Nanobody edits against a Herbaspirillum monooxygenase

A tryptophan on a helix was the most distinctive residue of the site on the target, an antibiotic biosynthesis monooxygenase from an unclassified Herbaspirillum. All structures and binding effects described here were computed, and none was measured.

Target sequence: MQKILISYSTRPERADENADLIRDVFDELRKTAPEGLRYMALRAANGQFFHFLQAPEGVEPFAQSEAFASFQWDIRTRLLAPAQRLDVTVVGSYGMTDDDS

Starting nanobody: QVQLVESGGGLVQAGDSLRLACAASGITISDAMVGWFRQAPGKEREYIARISRRSDRTYYADSVKGRYTISRDNAKNTAYLQMNSLKPEDTANYYCAAMSKVYFDDIGDGSFYWGQGTQVTVSS

Numbering is sequential along each chain. Initially, the nanobody's framework and loops surrounded that tryptophan, Trp73, while CDR3 also reached a largely nonpolar target patch around Ile4, Phe62 and Phe68. Each mutant was made from and compared with the template, the best design so far. Edited residues belong to the binder, and their contact partners to the target.

Mutant 1 carried Asp105Leu and Asp109Gly in CDR3. Asp105 had touched Ile4 and formed a salt bridge with Arg85, and Asp109 had paired with Arg76. The edits were predicted to be harmless. Both bridges disappeared, suggesting that they contributed little. Like all edits that brought no gain, these were not kept.

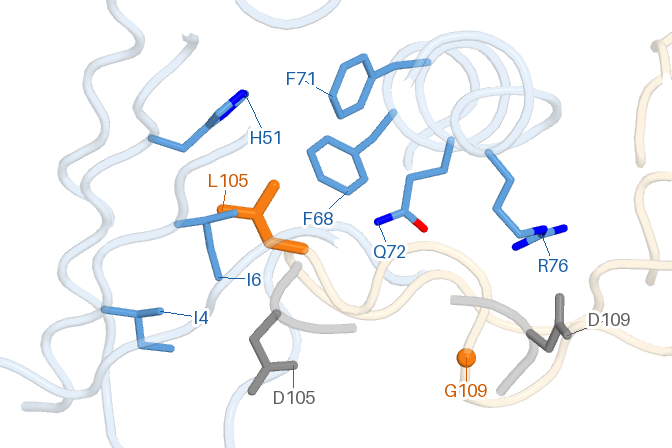
Asp105Leu and Asp109Gly near target Ile4 and Arg76, with old side chains in gray, new ones in orange and target residues in blue. In every panel, a dashed line is a polar contact in that particular model; only those that persist from model to model count as bonds in the text.

Mutant 2 combined Arg57Ser and Tyr59Thr in CDR2, where Arg57 had grazed Glu66 and Tyr59 had no steady partner. Predicted binding was about the same. Neither smaller residue held a contact, so there had probably been little to lose in this template.

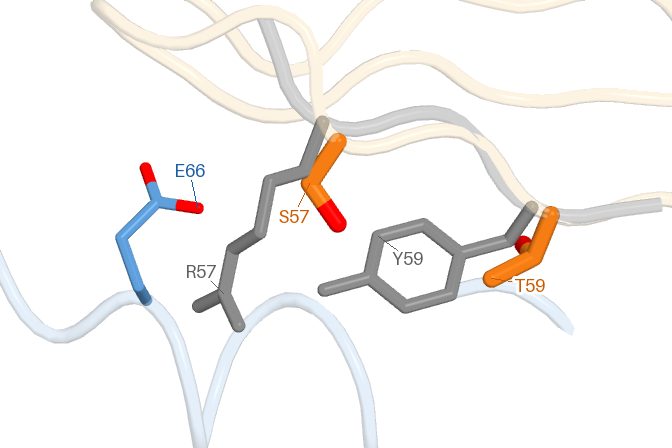
Arg57Ser and Tyr59Thr near target Glu66.

Mutant 3 carried Arg54Ser in CDR2 and Phe104Tyr in CDR3. Arg54 had hydrogen-bonded to Gln64, while Phe104 had nestled among Ile4, Ile6, Tyr39, His51, Leu53, Phe62 and Phe68. The pair was predicted to be neutral. Ser54 only brushed Glu66, and Tyr104 traded Ile6, Tyr39 and His51 for Ala55 and Pro61. The patch apparently accepted either aromatic ring.

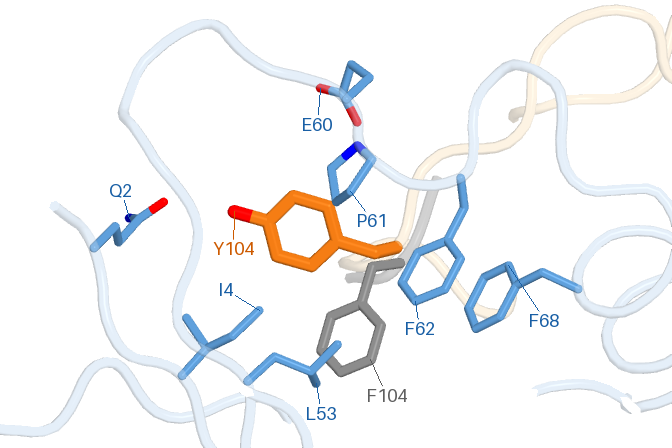
Phe104Tyr among target Ile4, Leu53, Phe62 and Phe68.

In mutant 4, the CDR2 edits Arg50Lys and Ser55Pro replaced an arginine lying against Ser70 and Trp73 and a serine just reaching Glu66. It was neither a better nor a poorer predicted binder. Lys50 lost Ser70 but retained Trp73, suggesting that another long, basic side chain could serve beside the indole ring.

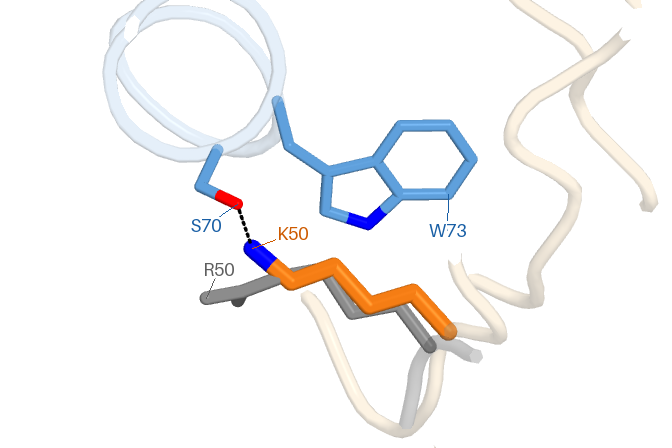
Arg50Lys beside target Ser70 and Trp73.

Mutant 5 paired Gly35Val in CDR1 with Arg50Leu. Gly35 had lightly touched Trp73, and Arg50 had rested against Ser70 and Trp73. The result was a poorer predicted binder. It could not be placed reliably on the target, leaving its contacts unknown. Valine may have crowded the tryptophan, or leucine may have been a poor substitute for the longer, charged arginine.

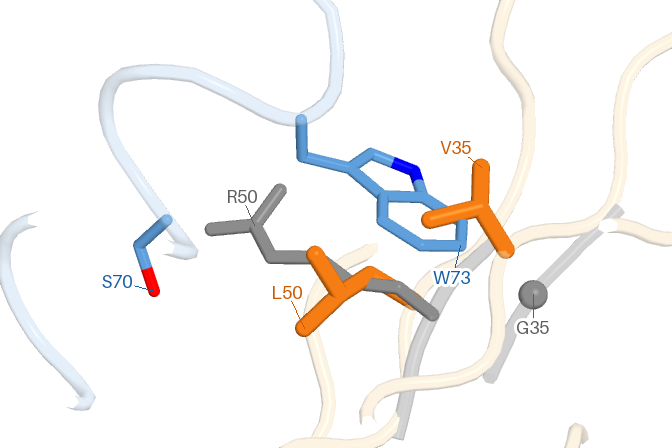
Arg50Leu and Gly35Val laid onto the template's pose, with target Ser70 and Trp73.

Mutant 6 introduced Val102Pro and Tyr103Ser in CDR3. Val102 had contacted Phe62, Phe68 and Ala69, while Tyr103 had touched Glu60 and hydrogen-bonded through its backbone to Gln72. The edits were predicted to be helpful, and this mutant became the template. Pro102 met Ala63, Phe68 and Ala69, and Ser103 kept the backbone bond. Binder Phe104 and Ile107 gained backbone hydrogen bonds to Glu60 and Gln72, respectively, so the pair may have seated the loop better.

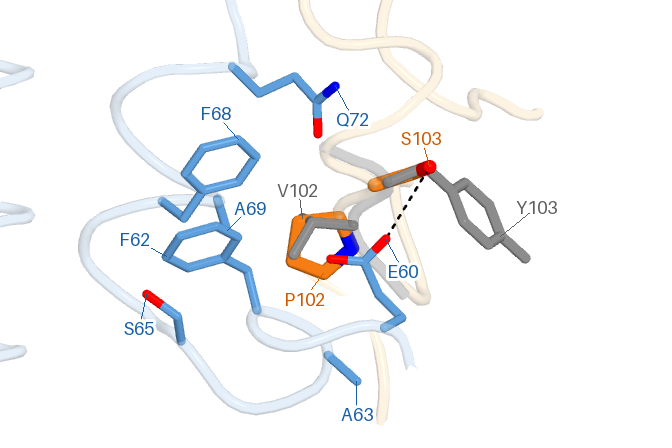
Val102Pro and Tyr103Ser near target Glu60, Ala63, Phe68, Ala69 and Gln72.

Mutant 7 carried Lys101Arg, Asp106Ser and Asp109Glu in CDR3. Lys101 had touched Ala63, the Asp106 backbone had bonded to Gln72, and Asp109 had paired with Arg76. Predicted binding hardly changed. Arg101 added Glu60, Ser106 preserved the backbone bond, and Glu109 only skimmed Ile75 and Arg76. Again, the salt bridge seemed dispensable.

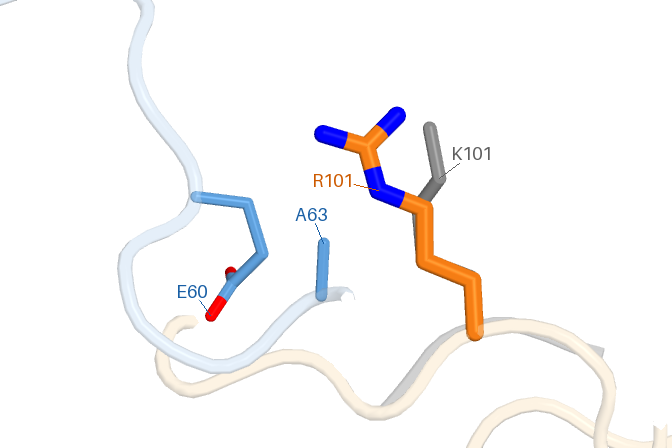
Lys101Arg beside target Glu60 and Ala63.

Mutant 8 combined Arg53Pro in CDR2 with Gly110Pro in CDR3. Arg53 had hydrogen-bonded to the Ala63 backbone and, through its own backbone, to Glu66. Gly110 had scarcely reached Gln72. This was a far better predicted binder and became the template. Pro53 lay against Glu66, Pro110 met Gln72, Ile75 and Arg76, and binder Arg54 gained a bond to the Gln64 backbone. Proline restricts backbone motion, so either edit may have held its loop in a shape suited to the helix.

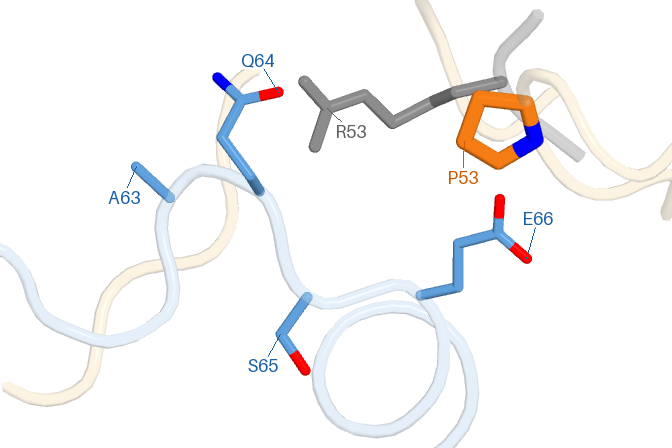
Arg53Pro beside target Ala63, Gln64 and Glu66.

In mutant 9, Gly35Ser and the CDR3 edit Phe112Trp altered two neighbors of target Trp73, which the glycine had grazed and the phenylalanine had pressed against. Together they were predicted to be very harmful. Ser35 stayed in light contact, while Trp112 kept the packing and added a hydrogen bond to the Trp73 backbone. These contacts did not explain the loss, although crowding was possible because both residues grew.

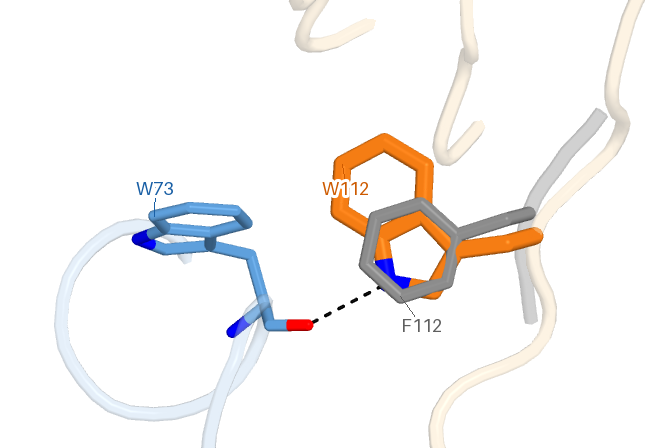
Phe112Trp beside target Trp73.

Mutant 10 carried Val34Ile, Pro53Leu and Gly108Ala, one in each CDR. Pro53 had rested on Glu66. Val34 had made faint contact with Trp73, and Gly108 with Ile75, Arg76, Leu79 and Ala83. It was a poorer predicted binder. Those contacts all persisted and offered no clear cause, but losing proline's restraint may have mattered.

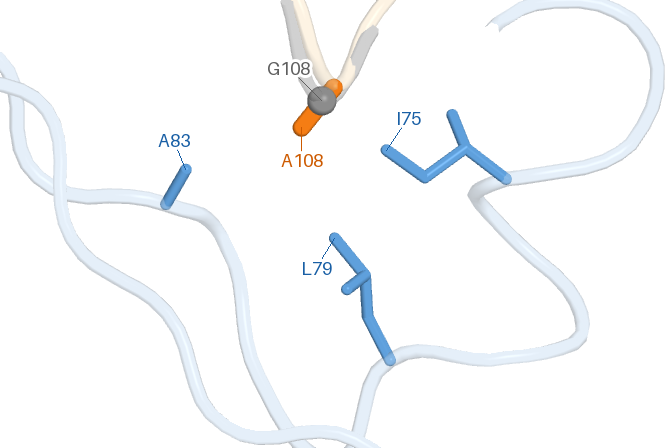
Gly108Ala near target Ile75, Leu79 and Ala83.

Mutant 11 joined Gly35Ser, at the edge of target Trp73, with Pro53Val, where proline had contacted Glu66. The combination was predicted to be strongly harmful. Ser35 now pressed on Trp73, and Val53 left Glu66 to graze Ala63 and Gln64. Binder Tyr47 lost Asp74, and binder Arg54 lost its bond to Gln64. Added bulk beside the tryptophan, a reshaped CDR2 or both may have shifted the nanobody.

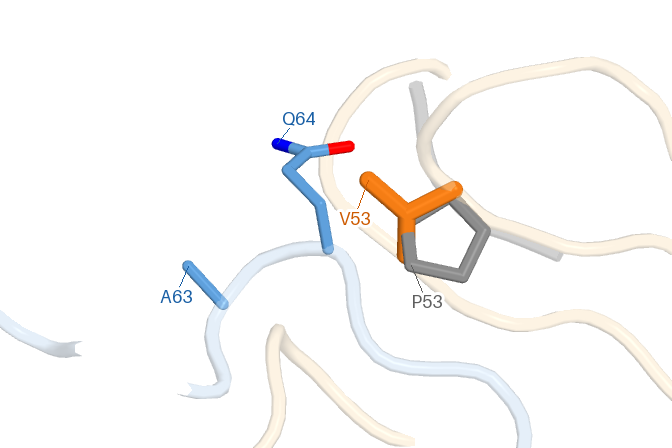
Pro53Val near target Ala63 and Gln64, with the template laid onto the mutant's pose.

Mutant 12 carried Ser55Asp and Phe104Met. In this template, Ser55 had hydrogen-bonded to Glu66 through both side chain and backbone, and Phe104 had occupied the nonpolar patch. A far poorer predicted binder resulted. Asp55 put a negative charge beside Glu66, and Met104 lost Ile6, Tyr39, His51 and Phe68 while gaining Ala55 and Pro61. Binder Asp105 also approached the like-charged Glu60. Repulsion was a plausible cause, as was losing the aromatic ring and Phe68 contact that tyrosine had preserved.

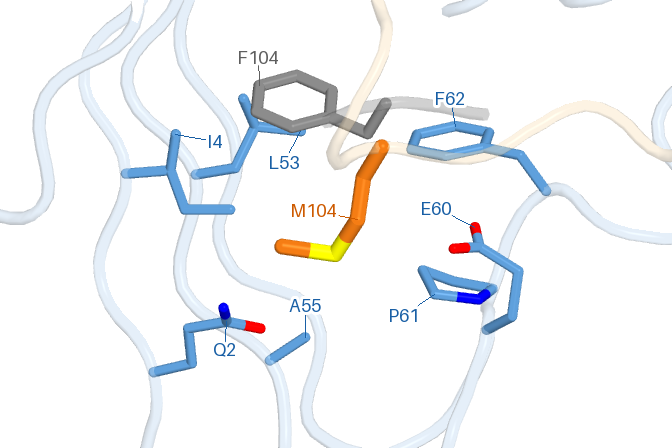
Phe104Met among target Ile4, Leu53, Ala55, Pro61 and Phe62.

Mutant 13 introduced Pro110Glu and Phe112Met, replacing a proline against Gln72, Ile75 and Arg76 and a ring against Trp73. The predicted harm was large. Glu110 retained only Arg76, Met112 still touched Trp73, and binder Ile107 lost its backbone bond to Gln72. A looser CDR3 or the loss of aromatic packing could have been responsible.

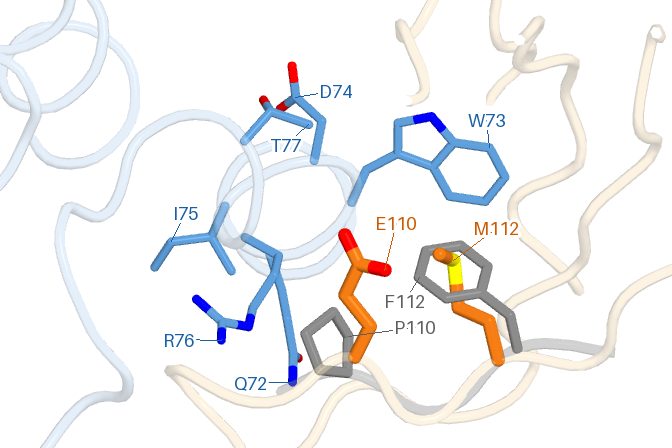
Pro110Glu and Phe112Met along target Gln72, Trp73, Ile75 and Arg76.

Mutant 14 carried Ser52Ala in CDR2 and Pro102Ala. Ser52 had contacted Glu66, and Pro102 had lain against Phe62, Ala63, Phe68 and Ala69. These edits were predicted to be harmless. Ala52 kept Glu66, and Ala102 kept Phe68 and Ala69, suggesting that proline was not essential at position 102.

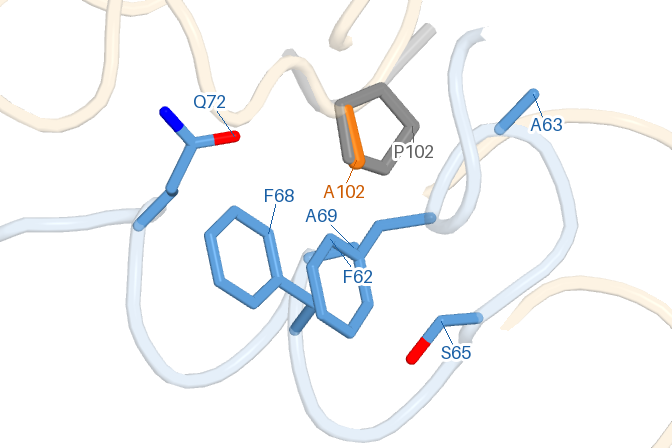
Pro102Ala near target Phe62, Ala63, Phe68 and Ala69.

Mutant 15 combined Ser52Leu, Gly108Asp and Asp109Asn. Ser52 had touched Glu66, Gly108 had skimmed Ile75, Arg76, Leu79 and Ala83, and Asp109 had paired with Arg76. The set was predicted to be helpful and entered the template. Leu52 reached Ser70 as well as Glu66, Asp108 lay against Leu79 and Ala83 and bonded to the Ala83 backbone, and Asn109 hydrogen-bonded to Arg76. Elsewhere, binder Arg50 gained a bond to the Ser70 backbone, and binder Arg57 a salt bridge with Asp24. The gain probably reflected broader contact by both loops, though no single edit could be credited.

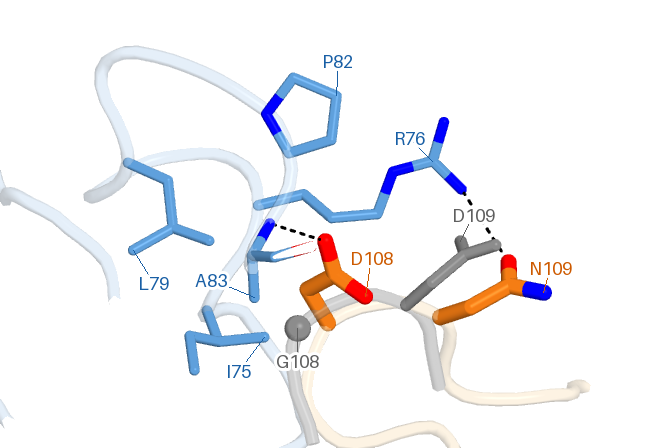
Gly108Asp and Asp109Asn near target Arg76, Leu79 and Ala83.

Mutant 16 carried Asp105Leu and Ile107Leu. Asp105 had paired with Arg85, and the Ile107 side chain had contacted Ile6, His51, Phe68 and Phe71. The predicted effect was neutral. Leu105 lay against Ile4 and Arg85, and Leu107 added Tyr8 and Ile75, while binder Asp108 lost Leu79. The new packing may simply have balanced what was lost.

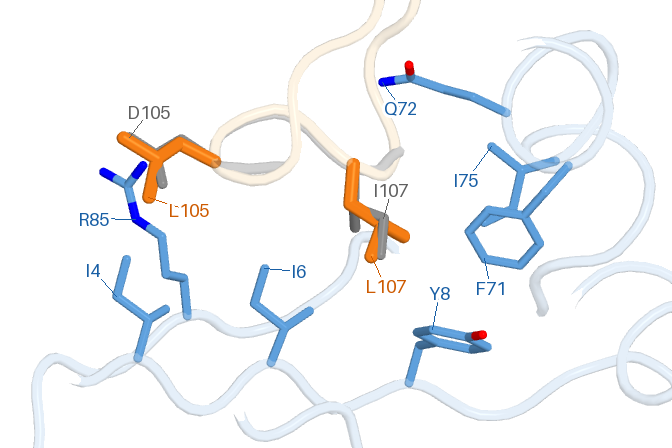
Ile107Leu and Asp105Leu among target Ile4, Ile6, Tyr8, Phe71 and Arg85.

In mutant 17, Val34Leu and Arg54His replaced a valine grazing Trp73 and an arginine hydrogen-bonded to Gln64 and Glu66. Predicted binding stayed about level. Leu34 remained peripheral, and His54 lost Gln64 but rested on Glu66 and kept its backbone bond there. As with serine earlier, position 54 appeared tolerant.

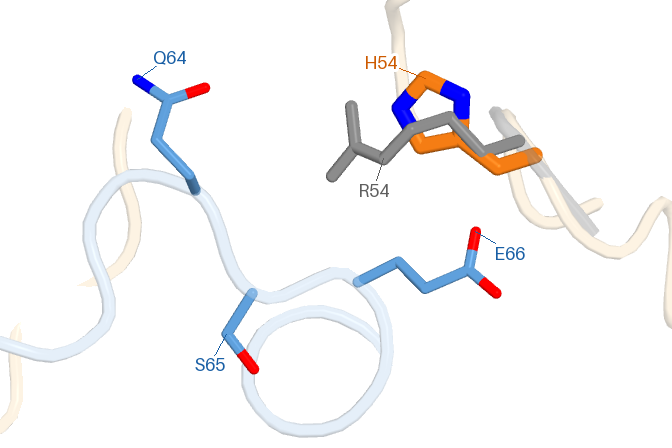
Arg54His beside target Gln64, Ser65 and Glu66.

Mutant 18 combined Arg50Lys, Ile107Val and Asn109Leu. Arg50 had engaged Ser70, Trp73 and Asp74, Ile107 had touched Ile6, His51, Phe68 and Phe71, and Asn109 had bonded to Arg76. The set was predicted to be harmful. Lys50 kept most contacts but approached the like-charged Arg78, Val107 lost His51 and Phe68, and Leu109 lost the hydrogen bond. Earlier tolerance at positions 50 and 109 pointed toward the shorter valine, although it came from different templates.

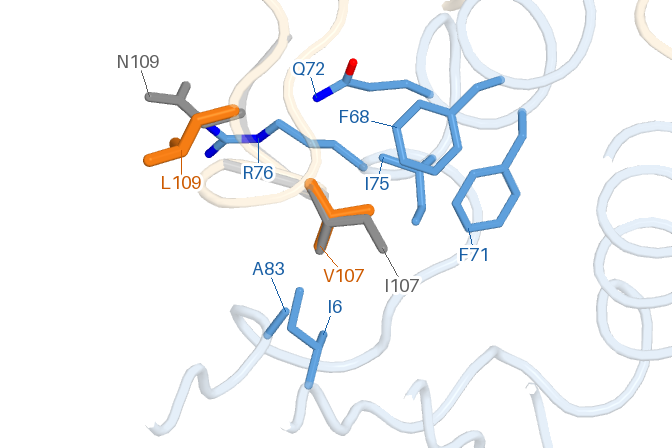
Ile107Val and Asn109Leu near target Ile6, Phe68, Phe71 and Arg76.

The best design overall was mutant 15, a far better predicted binder than the starting nanobody, with a confidently modelled interface. It carried Ser52Leu, Arg53Pro, Val102Pro, Tyr103Ser, Gly108Asp, Asp109Asn and Gly110Pro.

Final sequence: QVQLVESGGGLVQAGDSLRLACAASGITISDAMVGWFRQAPGKEREYIARILPRSDRTYYADSVKGRYTISRDNAKNTAYLQMNSLKPEDTANYYCAAMSKPSFDDIDNPSFYWGQGTQVTVSS

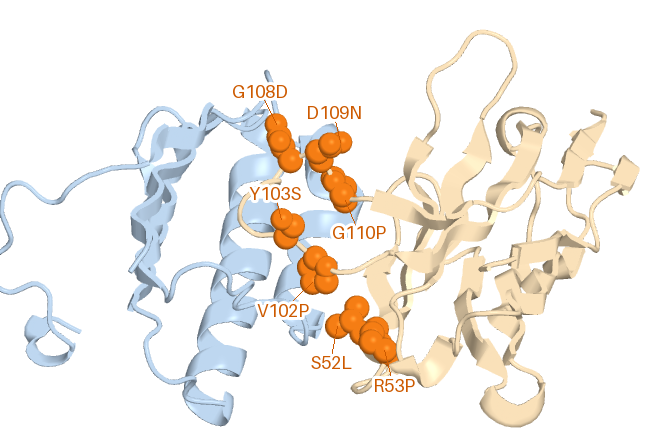
The final complex, with the target in pale blue, the binder in pale orange and side chains that differ from the start as orange spheres.

The predictions favored a close enclosure of target Trp73 by binder Met33, Phe37, Tyr47, Arg50, Ala97, Met99 and Phe112, with glycine at position 35. Against the target's nonpolar patch, they favored an aromatic ring at binder position 104 and isoleucine or leucine at 107. Along the helix, they favored binder prolines at 53 and 110, CDR3 backbone bonds to Gln72, and uncharged residues such as Leu52 and Ser55 beside Glu66. Polar residues at 108 and 109 supplied hydrogen bonds to Ala83 and Arg76, whereas salt bridges from 105 and 109 seemed optional. Because edits always came in groups, each preference remained an inference. On that basis, the predictions favored avoiding a side chain at binder position 35, an acid at 55, a nonaromatic residue at 104, a shorter residue at 107, and replacement of Pro53, Pro110 or Phe112.